Reading an antibody interface with a DUF427 protein

A tryptophan on a surface loop marks the site where this antibody Fv meets its target, a DUF427 domain-containing protein from Actinomycetota. Every structure and every effect on binding described here comes from computation, and none from a laboratory measurement.

The target sequence is: MTKAVFDGVVLAESDDVKVVEGMTYFPLESLTEGVLLDSPTTSRCVWKGKARYWHVQGKSEIATDAAFAYEKPWPLARRLVSDRVAFWQGVEVVED

The starting antibody is: VH: QITLKESGPTLVKPTQTLTLTCTVSGFSLTQYEVHWIRQPPGKALEWLGVIYNEGVIEYNAAFMSRLTITKDNSKNQVVLTMNNMDPVDTATYYCARDGTEFDPRSYWGQGTLVTVSS VL: DIQMTQSPSSLSASVGDRVTITCKASQDIDSFLAWYQQKPGKAPKLLIYDTSTRATGVPDRFSGSGYGTDFTFTISSLQPEDIATYFCQQLNSSPYTFGQGTKLEIK

Predicted structure:
């Protein structure tokens, strides 16, 4: 069981994660409700496509742009990142 | 810091099997895909296939009957094996890694010329 | 397989000229197109991906546009160091095919 945790909040928990380029991708259905806040931030990867970002809501703190996903991944990436979210910047990923 | 380097024979006779090794440094094969691409002298690049971080392989269908790609994550090596070589297979062979959202460029080895001649 | 056809196959231009190269796909490839620069004896270098996005460190004079089957690569003001062969590649479906290249020379 793999969990993403920030500021005392479990953001996601799943046995079905993918690790791509050092980032752990959780199924979208494993997200805790209400933990992602809208952000205008995007980036582009040369093979995965356009990443969309969210801020992450903890108990008392917000991690800026600490979650991202490829909502329309390019062909090479589809099997790896489709319908998944990854966390970084202060989010802890732990395995039980 | 990220490097890829192709190594193997530079001369192969027709019908022989070619084996090329791509040695990588500065990244882990458990986290990144590696492509093989070739370029016949004076001609277009040809994509041969990719091996993904988790070990799934995608081949160019035109080559898949005689092409095998494998890797050893602990040795930082990706291996191309191509059976039944022909003079038309004379080319420079490259291994390459794609960039990321945080480093949007591609990384290629220097390439190795393989000549197939009787 | 998706065939990529570049035009022209070779081109000679002066420093400061605007240079345009086209790439046509035999099938719709959406925006999944990259442009590469290759100098003699060197591996290709990625310039543009996703039709119009410049890779890291690529000067502003390099640009791309298009959608579907018709794509354009432009150098707005040619520099001496831009002597190279330029290739497109489609990334829509396997096999990820390349154009035959355009050799660019300076007059």
């Amino acid at each position: 069981m793999t969990k993403a945790v920030f500021d005392g909040v479990v953001l996601a928990e799943s046995d079905d994660v993918k690790v791509v380029e050092g980032m752990t991708y959780f199924p979208l259905e494993s997200l805790t409700e209400g933990v992602l806040l809208d952000s205008p931030t995007t980036s582009r990867c040369v093979w995965k496509g356009k990443a969309r970002y969210w801020h992450v809501q903890g108990k008392s703190e917000i991690a800026t742009d600490a979650a991202f996903a490829y909502e329309k991944p390019w062909p090479l990436a589809r099997r790896l990142v489709s319908d998944r979210v990854a966390f970084w910047q202060g989010v802890e990923v732990v395995e039980d | 810091q990220i490097t890829l380097k192709e190594s193997g024979p530079t001369l192969v006779k027709p019908t022989q099997t070619l084996t090329l090794t791509c040695t990588v440094s500065g990244f882990s094969l458990t986290q990144y895909e590696v492509h093989w691409i070739r370029q016949p002298p004076g001609k277009a690049l040809e994509w041969l296939g990719v091996i993904y971080n988790e070990g799934v392989i995608e081949y160019n269908a035109a080559f898949m009957s005689r092409l095998t790609i494998t890797k050893d994550n602990s040795k930082n090596q990706v291996v191309l094996t191509m059976n039944n070589m022909d003079p038309v297979d004379t080319a420079t062979y490259y291994c390459a890694r794609d960039g990321t959202e945080f480093d949007p460029r591609s990384y290629w080895g220097q390439g190795t010329l393989v000549t197939v001649s009787s | 397989d998706i065939q990529m056809t570049q035009s022209p196959s070779s081109l000679s231009a002066s420093v400061g000229d605007r240079v345009t190269i086209t790439c046509k796909a035999s099938q719709d490839i959406d925006s999944f197109l990259a442009w590469y620069q290759q100098k003699p004896g060197k591996a290709p270098k990625l310039l543009i991906y996703d039709t119009s996005t410049r890779a890291t460190g690529v000067p502003d004079r390099f640009s791309g546009s298009g959608y579907g089957t018709d794509f354009t690569f432009t150098i707005s003001s040619l520099q001496p160091e831009d002597i190279a062969t330029y290739f497109c590649q489609q990334l829509n479906s396997s096999p990820y095919t390349f154009g035959q290249g355009t050799k660019l020379e300076i007059k």

Antibody residues carry H: for the heavy chain or L: for the light chain, with sequential numbering along each, and target residues have no prefix. The tryptophan is W47, and it lies against CDR-H1 and CDR-H3. The heavy chain also reaches the acidic loop residue E21 and a helical patch formed by L76, R79 and L80. The light chain covers R44 to V46, along with W74 and P75. Each round makes one mutation in the current lead, the best design so far.

Round 1 tries H:E58R, which is predicted to leave the antibody a poorer binder than the starting design. The CDR-H2 glutamate only grazes L76, and with arginine the complex cannot be modelled reliably. The contacts do not explain the cost of this charge reversal, and the glutamate stays.

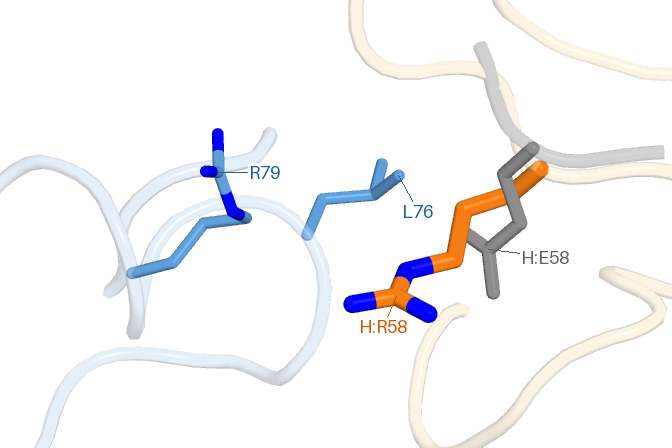
H:E58R is shown near target L76 and R79, with the old side chain gray, the new one orange and target residues blue. Dashes in these pictures mark polar contacts in a single prediction; a bond that most other predictions lack is treated as absent in the text.

For L:F32V in round 2, the computed call is much improved binding. The CDR-L1 phenylalanine rests on W74 and P75, while valine keeps only W74. Elsewhere, H:E101 shifts its packing from C45 to F68. The smaller side chain may let the surfaces settle together more comfortably, even at the price of a contact. This variant becomes the current lead.

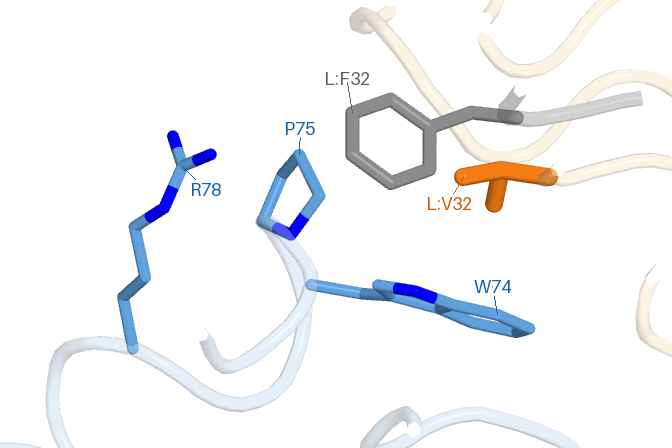
L:F32V is shown with target W74, P75 and R78.

Modelled with the target in round 3, H:R105Y appears to be a far weaker binder than the current lead. Arginine and tyrosine both just brush V46 from CDR-H3, and H:Y52 loses its packing on R79. Such modest changes hardly account for so large an effect. The mutation is dropped.

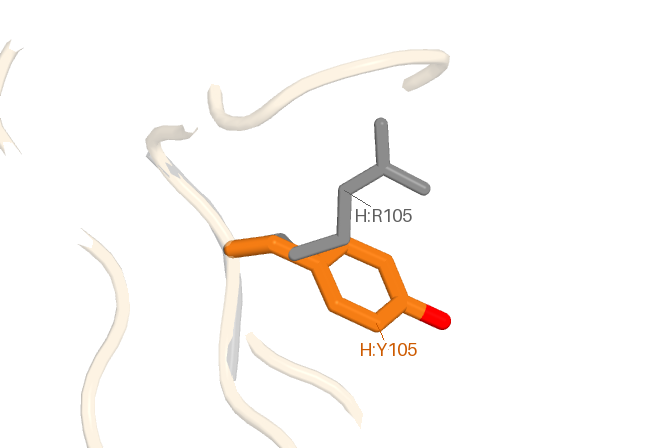
H:R105Y is shown with no target residue close enough to draw.

In round 4, the model says L:D50S greatly weakens the interface. The CDR-L2 aspartate lies against R44 and W74 and forms a salt bridge with R44. Serine keeps the W74 contact but offers R44 only a hydrogen bond. A neutral hydroxyl is probably a poor substitute for a negative charge beside this arginine, and the aspartate is retained.

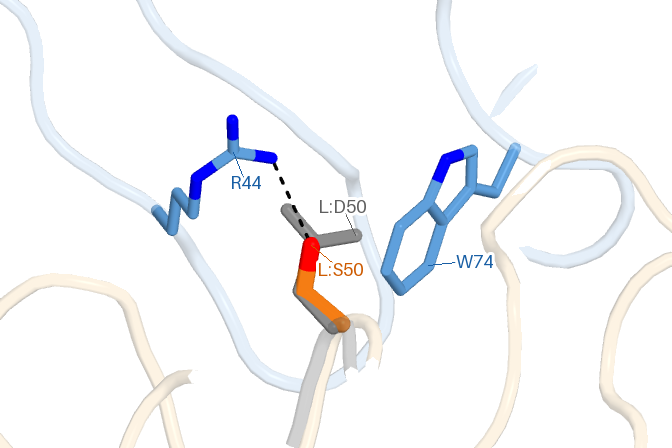
L:D50S is shown with target R44 and W74.

Round 5 looks at L:D50K, and the predicted verdict is strongly unfavorable. The acid that pairs with R44 is gone, and no dependable binding arrangement emerges. Lysine would put a positive charge beside the arginine, so both substitutions here point to a need for charge complementarity. The current lead stands.

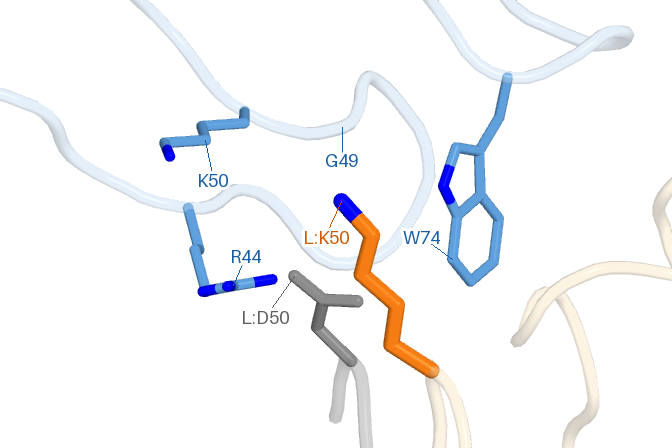
L:D50K is shown with the target's R44, G49, K50 and W74.

Versus the current lead, L:N92V in round 6 is expected to bind worse. This CDR-L3 position makes only glancing contact with P75, as either asparagine or valine. The contacts offer no explanation, and asparagine stays.

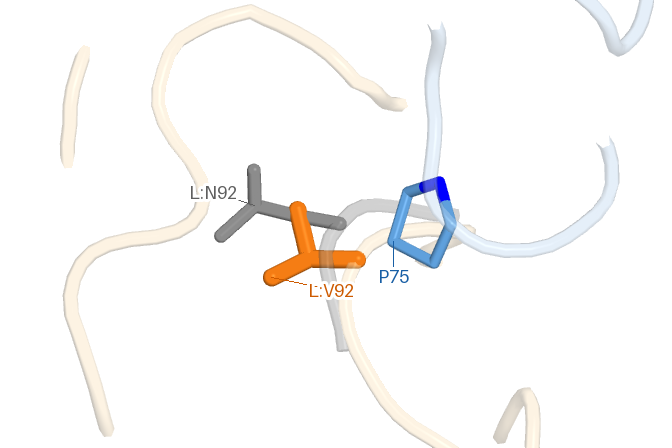
L:N92V is shown with target P75.

Round 7 tries H:V56I, which is predicted to make a poorer binder. Both side chains lean on R79 from CDR-H2, and the variant adds a salt bridge between H:E54 and K18. The longer isoleucine may fit less well against R79, though the contacts do not show this. A new salt bridge is no guarantee of a better design, and valine is kept.

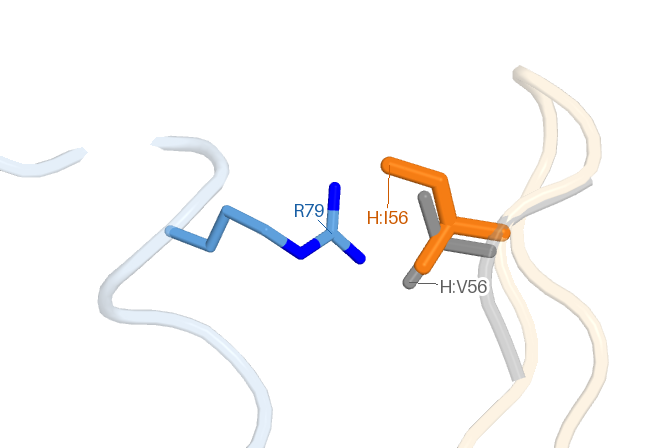
H:V56I is shown with target R79.

For H:D98I in round 8, the computed call is weakened binding. The CDR-H3 aspartate sits against W47, and isoleucine touches both W47 and V46, while H:E101 moves from F68 back to C45. The aspartate may help shape the loop in a way that extra hydrophobic contact cannot replace. The mutation is set aside.

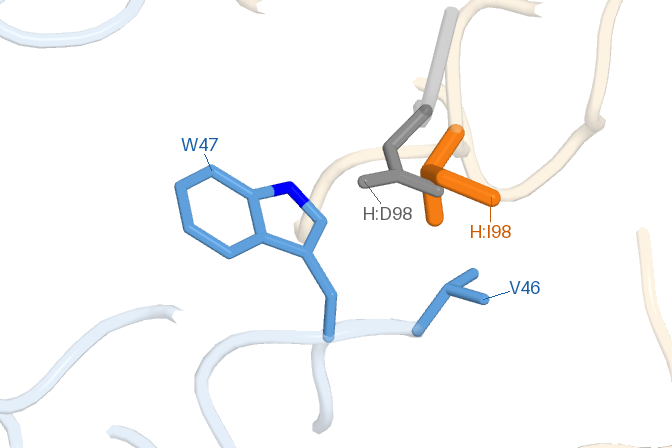
H:D98I is shown with target V46 and W47.

Modelled in round 9, L:L91E appears to be a much weaker binder. The CDR-L3 leucine lies just within reach of V46, W74, P75 and L76, and the glutamate variant cannot be placed on the target with confidence. These neighbours are largely nonpolar, so the likely cost is burying a charge without a partner. Leucine remains.

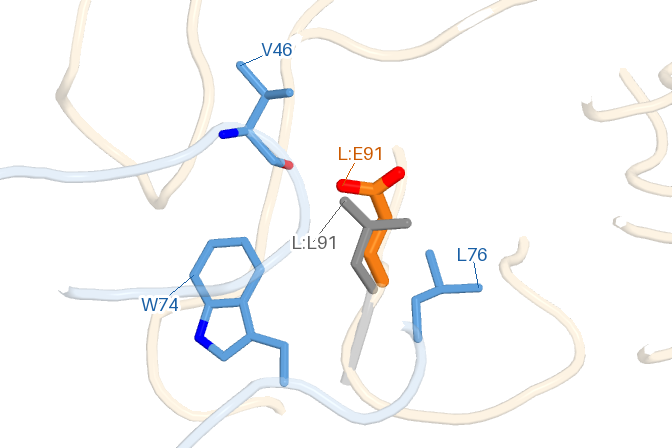
L:L91E, laid onto the earlier design's pose, is shown with target V46, W74 and L76.

In round 10, the model says H:R105L sharply weakens the interface. The arginine scarcely meets V46, yet with leucine the bound arrangement becomes uncertain. Since an aromatic and an aliphatic replacement both fare badly, the arginine may matter through its charge or by supporting CDR-H3. It stays in the current lead.

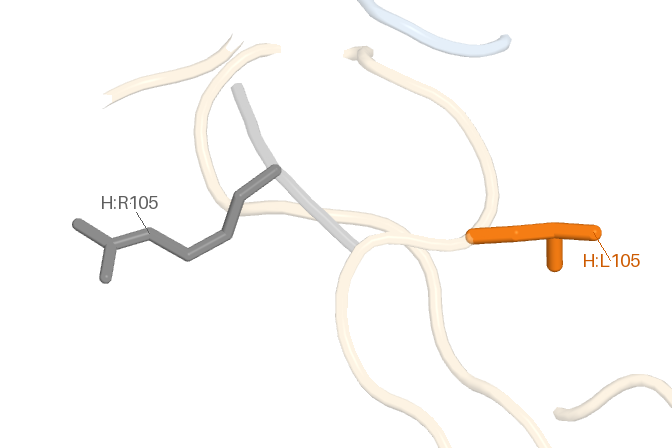
H:R105L is laid onto the earlier design's pose, with no target residue close enough to draw.

Round 11 looks at L:L91F, and the predicted verdict is unfavorable. Phenylalanine packs against L76, where leucine only skims that residue and V46, W74 and P75. The penalty is smaller than for glutamate, which suggests that this spot prefers a nonpolar side chain but has limited room for a ring. Leucine is kept.

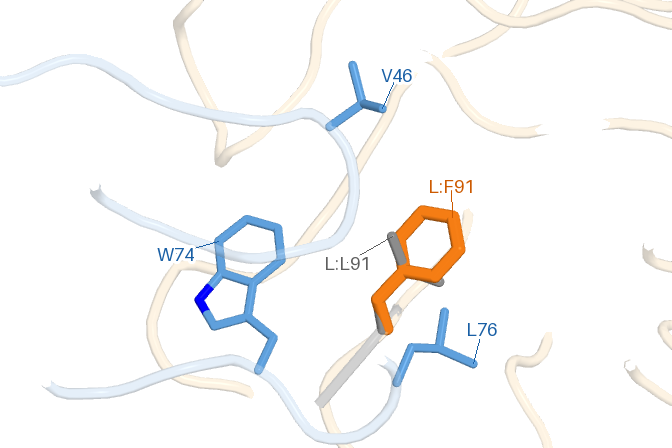
L:L91F is shown with target V46, W74 and L76.

Versus the current lead, H:E54D in round 12 is expected to bind better. Either acid forms a salt bridge from CDR-H2 to R79, and in the variant H:Y52 no longer rests on that arginine. Aspartate is a methylene shorter and may hold the same charge pair with less flexibility to give up. The mutation joins L:F32V in the current lead.

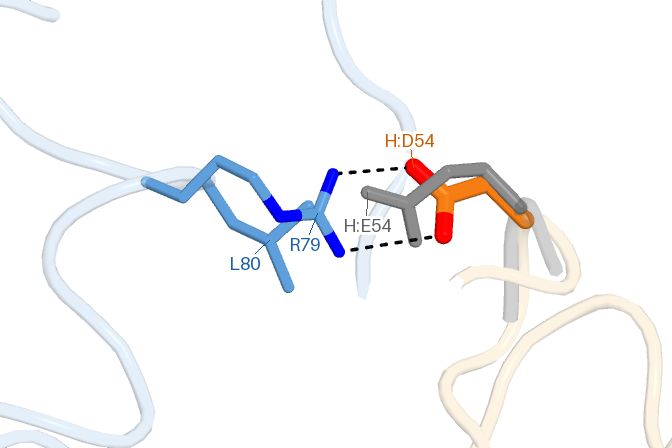
H:E54D is shown with target R79 and L80.

Round 13 tries H:G99F, which is predicted to make a far poorer binder. The CDR-H3 glycine hydrogen-bonds to W47 through its backbone, and the phenylalanine variant yields no trustworthy model of the complex. Glycine probably permits a close approach or a backbone shape that a bulky side chain rules out. It is retained.

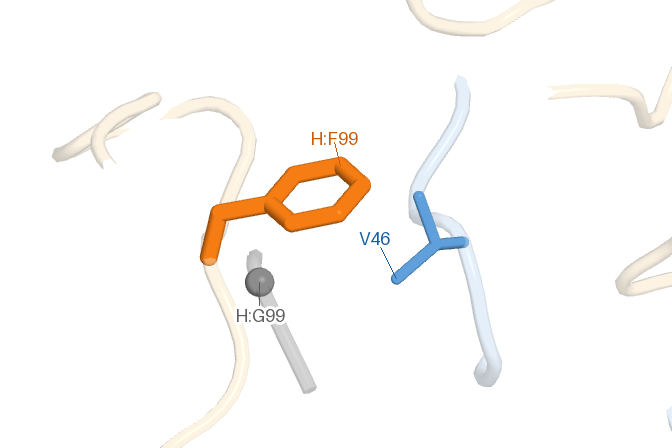
H:G99F is shown with target V46.

For H:Y32K in round 14, the computed call is essentially unchanged binding. The CDR-H1 tyrosine lies against E21. Lysine keeps that contact and adds a salt bridge to it, while H:E101 loses its packing on Y70. Gain and loss may cancel, or the charge pair may do little more than repay the cost of shedding water. The current lead keeps tyrosine.

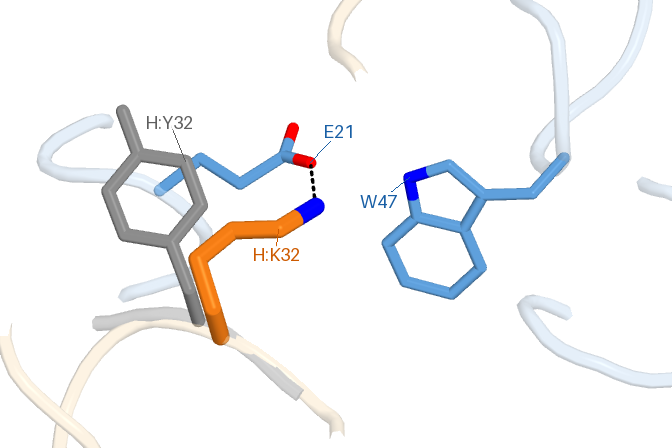
H:Y32K is shown with target E21 and W47.

Modelled in round 15, L:S93T appears little different as a binder. Serine and threonine both sit at the edge of contact with P75, so the extra methyl group in CDR-L3 seems to have little to act on. The mutation is not carried forward.

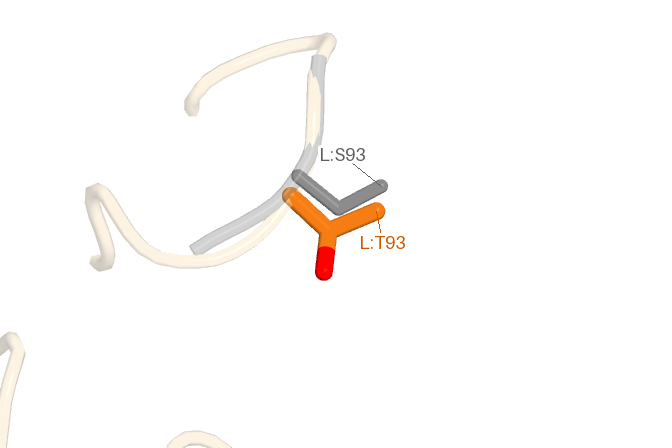
L:S93T is shown with no target residue close enough to draw.

In round 16, the model says H:E33L strengthens the interface. The CDR-H1 glutamate touches W47 but brings its negative charge close to E21. Leucine keeps the tryptophan contact without that charge. Nearby, H:Q31 gains a hydrogen bond to the backbone of G22, and H:N53 comes to rest on V20. Relieving the repulsion plausibly lets this stretch of the target draw closer. The mutation enters the current lead.

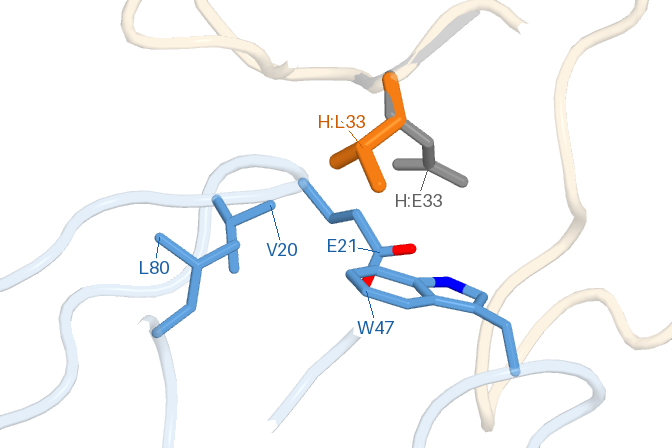
H:E33L is shown with target V20, E21, W47 and L80.

The best design of the series combines L:F32V, H:E54D and H:E33L. It is predicted to bind far better than the starting antibody, and its interface is modelled with confidence.

Its sequence is: VH: QITLKESGPTLVKPTQTLTLTCTVSGFSLTQYLVHWIRQPPGKALEWLGVIYNDGVIEYNAAFMSRLTITKDNSKNQVVLTMNNMDPVDTATYYCARDGTEFDPRSYWGQGTLVTVSS VL: DIQMTQSPSSLSASVGDRVTITCKASQDIDSVLAWYQQKPGKAPKLLIYDTSTRATGVPDRFSGSGYGTDFTFTISSLQPEDIATYFCQQLNSSPYTFGQGTKLEIK

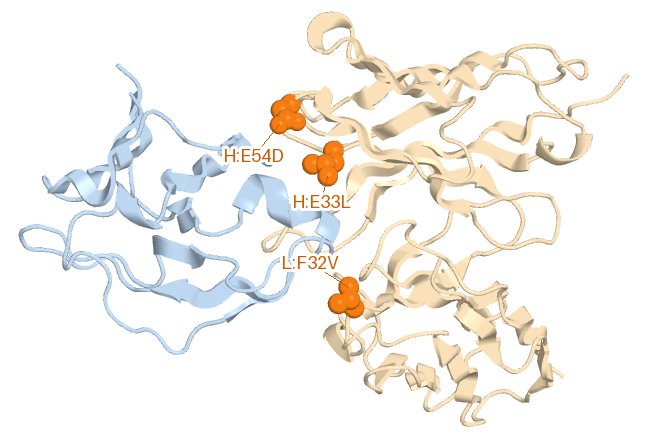
The whole final complex shows the target in pale blue, the antibody in pale orange and the side chains that differ from the start as orange spheres.

Against this target, the predictions favor acids facing the arginines, with aspartate at L:50 for R44 and at H:54 for R79. They favor moderately sized nonpolar side chains at several other positions: leucine at H:33 on W47, valine at L:32 on W74, valine at H:56 along R79, and leucine at L:91 near L76. In CDR-H3 they favor keeping H:D98 and H:G99 beside W47, as well as H:R105 despite its marginal contact. Tyrosine and lysine serve about equally at H:32.

The modelled interface also rests on residues that these rounds leave untested. The aromatic H:Y52 covers L76 and L80, H:F102 covers M23, F68 and W88, L:Y49 lies along R44 to V46, and L:Y96 meets P75 and L76. H:E101 pairs with K48, although it remains close to E21.

The predictions argue against an acid at H:33 near E21, a neutral or positive residue at L:50, and a charge among the nonpolar neighbours of L:91. They also disfavor extra bulk at L:32, L:91, H:56 and especially H:99. Lightly contacting residues such as H:E58, H:R105 and L:N92 should not be assumed free to change, since every replacement tried there lowers predicted binding.